# Shaping a nanobody against the Obg OCT domain

The target is the OCT domain of the GTPase Obg from Lacticaseibacillus casei.

Target sequence: YKYQPEPALKVTRDSDGTFVLTGDKIERAFKMANLDHEDGAMRFARQLRSMGVDDALRDAGAESGDLVAIDDFTFEFVE

Starting nanobody, numbered sequentially rather than by an antibody scheme: EVQLLESGGGEVQPGGSLRLSCAASGFTISDYLMSWYRQAPGKQREWVSIISRAGKTRYAESVKGRFTISRDNAKNTLYLQMSSLRAEDTAVYYCARAKDLGVGGLVPLGFDYWGQGTLVTVKP

Backbone model:
Amino acid sequence: YKYQPEPALKVTRDSDGTFVLTGDKIERAFKMANLDHEDGAMRFARQLRSMGVDDALRDAGAESGDLVAIDDFTFEFVE
Amino acid sequence: EVQLLESGGGEVQPGGSLRLSCAASGFTISDYLMSWYRQAPGKQREWVSIISRAGKTRYAESVKGRFTISRDNAKNTLYLQMSSLRAEDTAVYYCARAKDLGVGGLVPLGFDYWGQGTLVTVKP
């Protein structure tokens, strides 16, 4: 059982200490991203920033070099 | 010239252990996020483990608790300590270096250099 609150950005931690991002907007944006092209990866990074991901990660205690997961994929948080 | 050279593969019985090494040259290993991937015959390459520039680690669920990624910055070498090995761990193991995209925030991972791989065979 996993409770899905309103479609807001949520940050949790998993057993590795990795920050886990969830929320309908985040997951939808990730599924639509063209990450196999550099331009697509850069657009995705800008899109996440506009959704407030950076601030949410900082509020949750993330620092530069910390790992972040969306679905089955891992990203790096860079300040 | 950037190069990654894996070693330490071999045959092992179930429950056994191996340590893989990835000697890096042409760059400082601690300046980059580094990763291990593996590819079993007839399967797609799959992610195994990551170590970030800050030393933070993450593992695929299938290897969590059994594999440990680490690095020795003095030797410019990445390691994967594997224990409790199973038949499904049989694969060619690759180390990879993440691209530096030069952006802040949440950065998607892409890898620009790969080693040639080292074969791990877990006997039935």

All structures and binding changes here are computed predictions, not laboratory measurements.

## CDR2 and the target's strands

Round 1 tries S52N. Binder S52 hydrogen-bonds to the backbone of target G65 and rests against target L67. Against the starting design, the variant loses on predicted affinity. N52 keeps both contacts, but binder L33, I50 and A54 each lose packing, so the larger side chain may displace its neighbours.

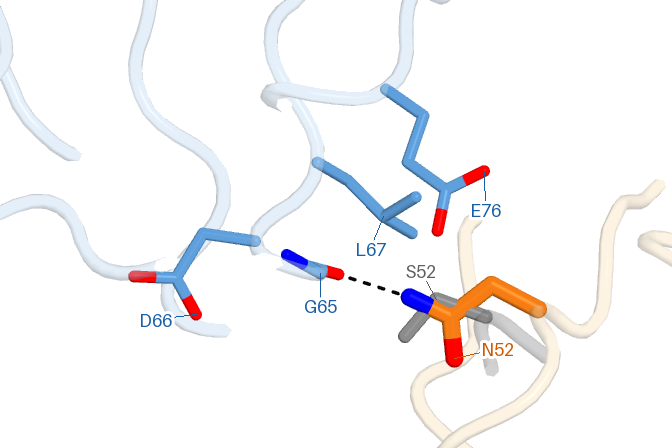
S52N, with the old side chain gray, the new one orange, and target G65, D66, L67 and E76 blue. Here and below, any dashes link polar atoms that lie close in one sampled model; the discussion ignores those that don't recur across predictions.

Round 2 tries R58S, removing a salt bridge to target D14 and hydrogen bonds to target T18 and T74. Should the binder carry this edit, its affinity is expected to hold steady. S58 hydrogen-bonds to target D16, perhaps compensating. The starting design stays.

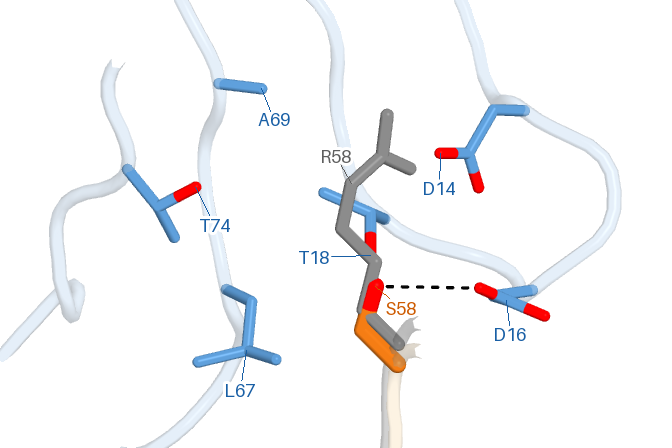
R58S among target D14, D16, T18 and T74.

Round 3 tries K56R+L109I. Binder K56 pairs with target D66 and touches L67, while L109 in CDR3 lies against target T74 and F75. With both applied, predicted binding goes up slightly, making this the best design so far. R56 keeps the salt bridge and adds packing against D66; I109 keeps the same partners. Neither edit can be credited alone.

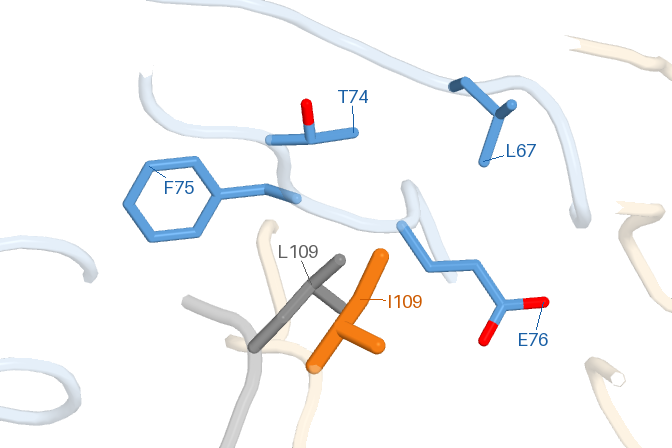
L109I beside target T74, F75 and E76.

Round 4 applies S52N to this new background, where the serine still contacts target G65 and L67. What follows for modelled binding is no net effect, and the edit is dropped. N52 adds a hydrogen bond to target E76 while binder R53 loses its salt bridge there, possibly an even trade.

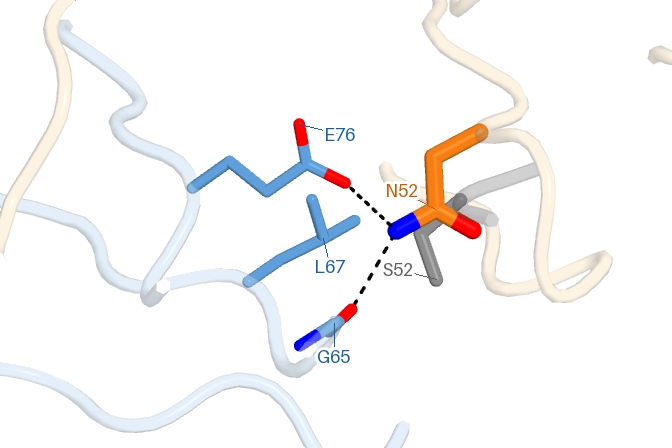
S52N near target G65, L67 and E76.

## CDR3 between helix and strand

Round 5 tries D100L, at a binder position with no steady target contact. The change is predicted to help and is carried forward. L100 packs against target E76, and binder L101 now reaches E38 and M42 on the target's helix. Removing a negative charge near these glutamates plausibly eases repulsion, while leucine adds nonpolar surface.

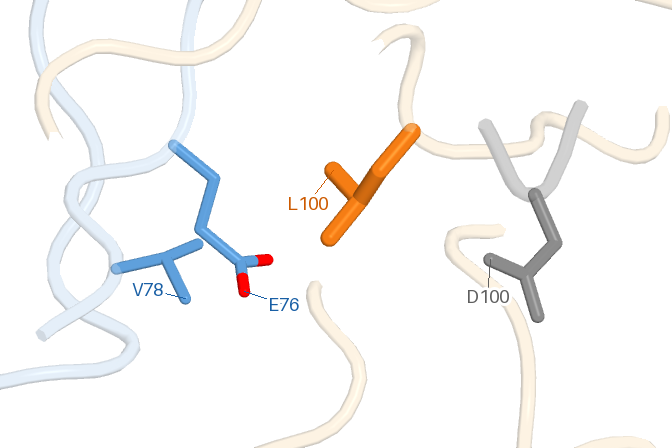
D100L near target E76 and V78, with the old binder laid onto the new pose.

Round 6 tries L101V+I109L. Binder L101 touches target E38 and M42, and binder I109 touches target T74 and F75. In the prediction, this variant probably sticks less well than the best design so far, and it is set aside. V101 keeps its partners, but L109 misses F75, and binder L106 and P108 each shed a helix contact, suggesting a looser loop.

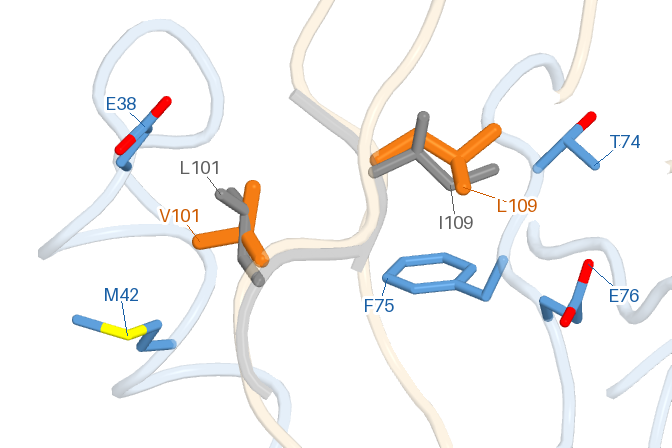
L101V+I109L with target E38, M42, T74 and F75.

Round 7 tries K99H, where the lysine only grazes target E38. Against the best design so far, the variant ties on predicted affinity, so K99 stays. H99 makes no steady contact, and there was apparently little to lose.

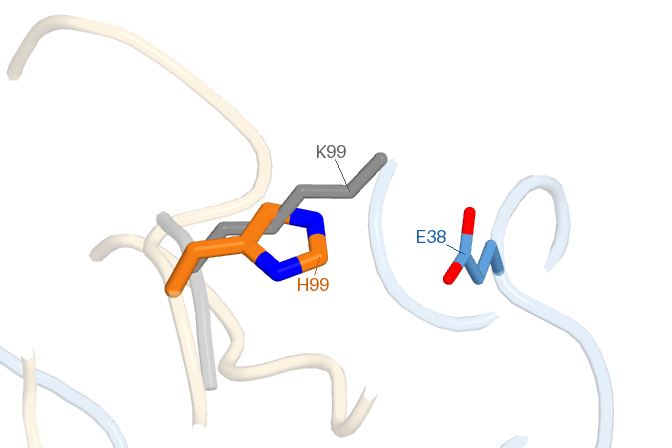
K99H near target E38.

## The flanks of the interface

Round 8 tries R53N+R56G. These CDR2 arginines form salt bridges with target E76 and D66, respectively. Should the binder carry both edits, its computed affinity will probably fall, so neither is kept. N53 has no steady partner, G56 only brushes target L67, and binder Y59 and K64 let go of target D16. Lost charge pairing is a likely cause.

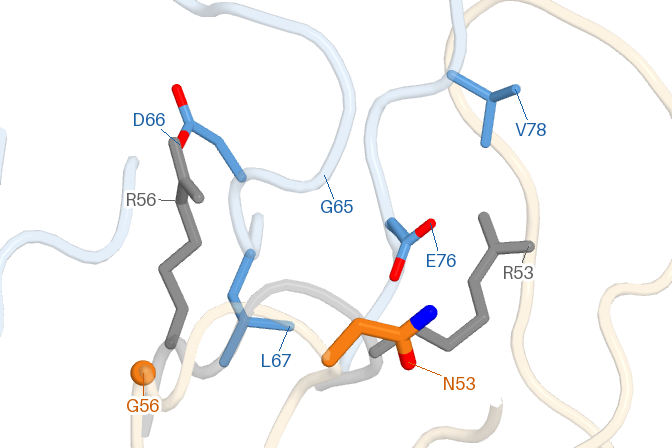
R53N+R56G with target D66, L67 and E76.

Round 9 tries V103P in CDR3, where the valine just skims target V78. If it is applied, predicted binding probably goes down, and valine stays. P103 is equally peripheral, but binder L101 loses target M42, and binder L106 trades target L48 for V53. Proline restricts the backbone, so it may act through loop shape.

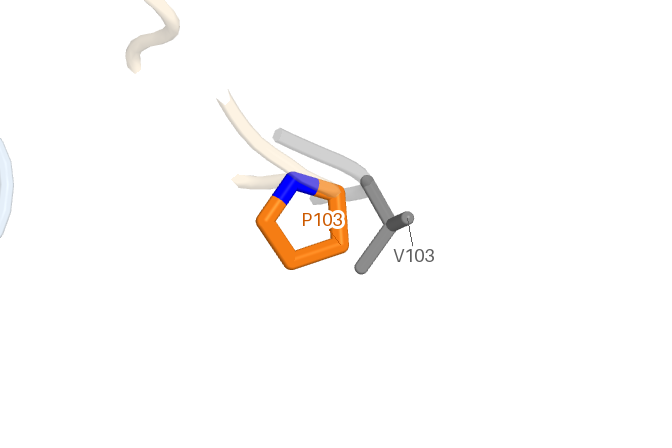
V103P, with no target residue close enough to draw.

Round 10 tries L33Y+S52N+R56K+I109L. Binder L33, in CDR1, lightly touches target L67 and E76. Binder S52 and R56 also meet L67, R56 pairs with target D66, and I109 covers target T74 and F75. No net effect on binding is predicted, and the set is dropped. Y33 hydrogen-bonds to target E76 and N52 to the target G65 backbone, while K56 keeps the salt bridge. Lost packing against target F75 and M42 may offset the gains.

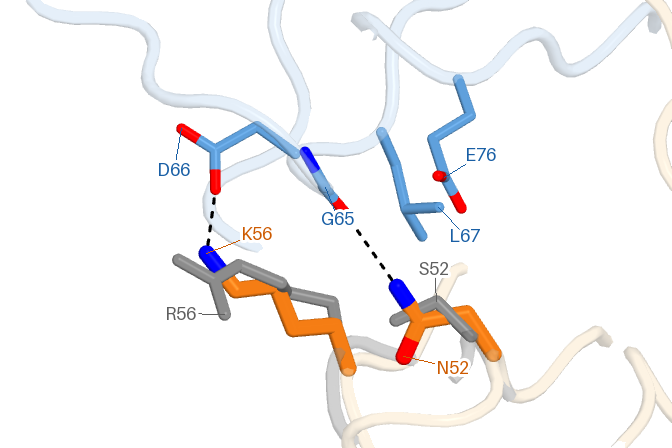
S52N+R56K beside target G65, D66, L67 and E76.

## The CDR3 loop and its tip

Round 11 tries K99L+L101V+G104L+P108S. Binder K99 grazes target E38, L101 touches target E38 and M42, and the G104 backbone hydrogen-bonds to target R49. Binder P108 nestles among target A41, M42, A45 and F75. The change seems to hurt predicted binding greatly and is discarded. L99 and V101 both touch E38, but L104 loses the hydrogen bond, and S108 contacts only A41. Putting polar serine in a nonpolar hollow may be costly, though no variant isolates it.

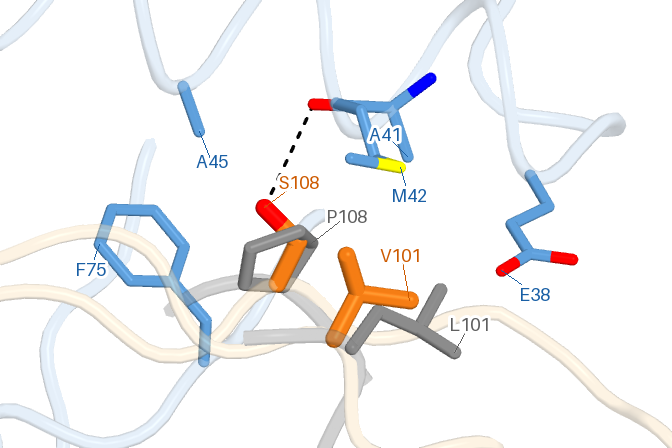
L101V+P108S among target E38, A41, M42, A45 and F75.

Round 12 tries V103M+V107I. Binder V103 skims target V78, while V107 packs against it and pairs backbones with target E76. The edited binder is predicted to stick worse than the best design so far, so both valines stay. I107 keeps those contacts, and M103 merely brushes target R49. Binder L100 and L101 each lose packing, hinting that the extra bulk shifts the loop.

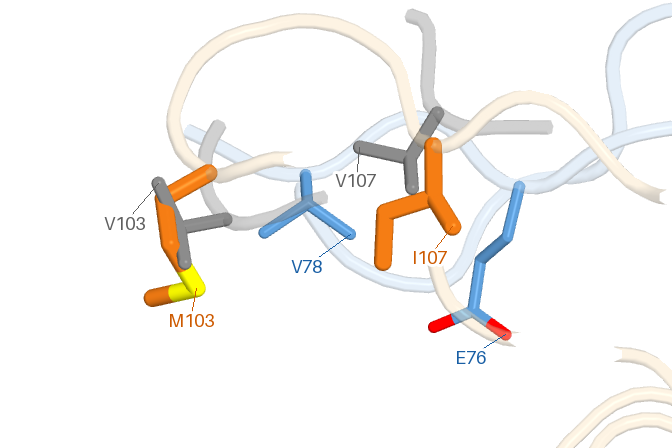
V103M+V107I near target E76 and V78.

Round 13 tries S52N+K99R+V103P+G104V. Binder S52 rests on target L67, K99 and V103 sit at the fringes of target E38 and V78, and G104 hydrogen-bonds to target R49. The variant wins on predicted affinity by a wide margin and becomes the best design so far. R99 forms a salt bridge with E38, and N52 hydrogen-bonds to target G65 and E76. P103 and V104 only graze V78, and the R49 bond is gone. Arginine's reach may matter, but S52N and V103P did not help singly, so the gain may depend on the combination.

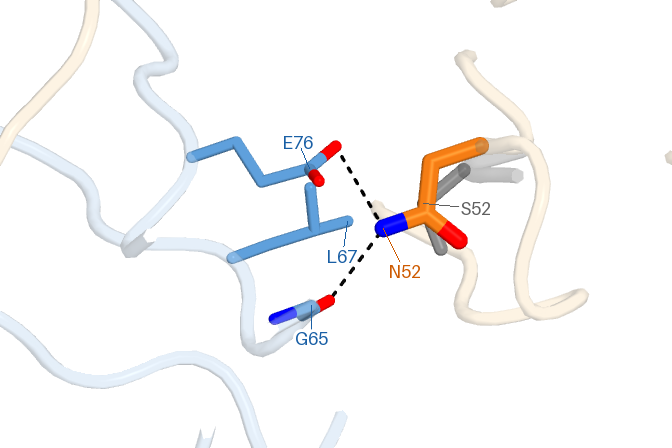
S52N with target G65, L67 and E76.

## The strand face and the edges of CDR3

Round 14 tries R58Y. Binder R58 now lies across target T18, A69 and T74, hydrogen-bonding to T74 and the target D71 backbone. Should the binder carry tyrosine here, its predicted affinity will fall sharply, so R58 stays. Y58 instead contacts target G65, D66 and L67, while binder N52 and R56 lose L67. Since serine was tolerated earlier, the ring probably disturbs how CDR2 sits, beyond simply removing a charge.

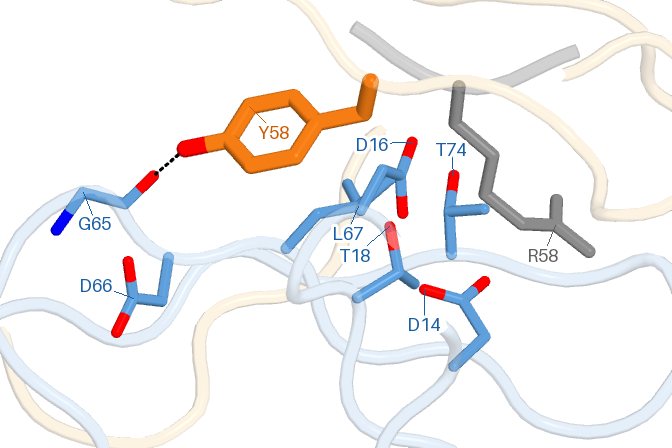
R58Y among target T18, G65, D66, L67 and T74.

Round 15 tries G105L+G110R. Binder G105 pairs backbones with target V78, and G110 hardly reaches target E38. The change is predicted to hurt badly and is rejected. L105 keeps the pairing and adds packing against target R49, D54 and F77, while R110 hydrogen-bonds to the backbone of target L35 and D36. Binder R58, K64 and L100 each lose a contact, however. The contacts do not readily explain so large a drop; the loop may need glycine's small size or flexibility at one or both sites.

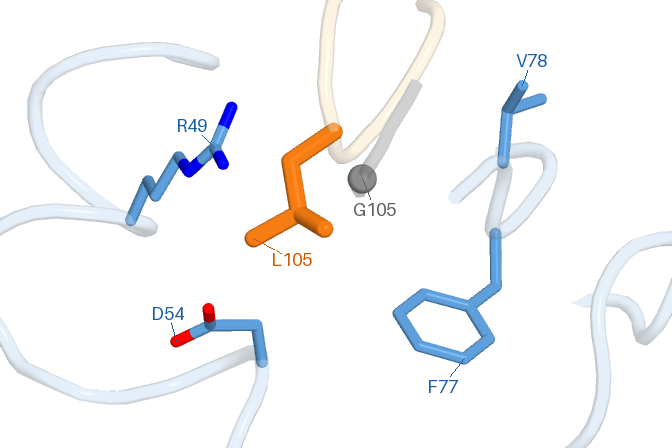
G105L beside target R49, D54, F77 and V78.

## The whole interface

The best design overall comes from round 13. It carries S52N+K56R+K99R+D100L+V103P+G104V+L109I and is predicted to bind far better than the start, with a confidently modelled interface.

Final sequence: EVQLLESGGGEVQPGGSLRLSCAASGFTISDYLMSWYRQAPGKQREWVSIINRAGRTRYAESVKGRFTISRDNAKNTLYLQMSSLRAEDTAVYYCARARLLGPVGLVPIGFDYWGQGTLVTVKP

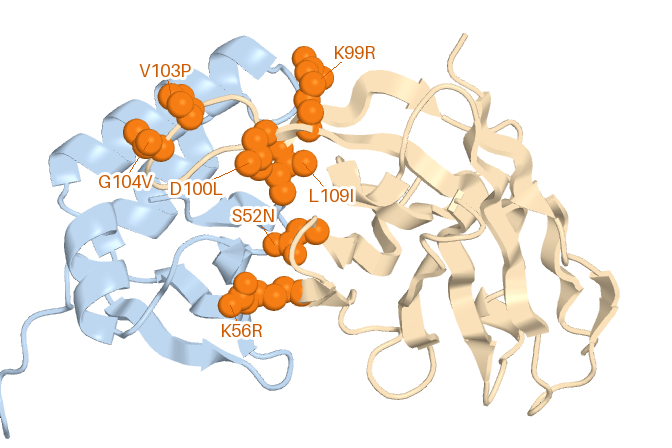
The final complex, with the target pale blue, the binder pale orange, and side chains that differ from the start as orange spheres.

The predictions favor a nonpolar CDR3 core: binder L106 against target L48, V53, V68 and F75, binder L101 and P108 against the helix around target M42, and binder L100 and I109 along target T74 to E76. The backbones of binder G105 and V107 pair with target V78 and E76.

Around this core, they favor positive side chains facing the target's acids: binder R56 with D66, R99 with E38, and framework K64 with D14 and D16. Binder N52 and R58 supply hydrogen bonds, though N52, like P103 and V104, is supported only in combination.

They disfavor aspartate at binder position 100, tyrosine at 58, the larger pair M103 and I107, and probably removing both R53 and R56. Binder G105, P108 and G110 are safest left alone, although that evidence comes only from combined edits.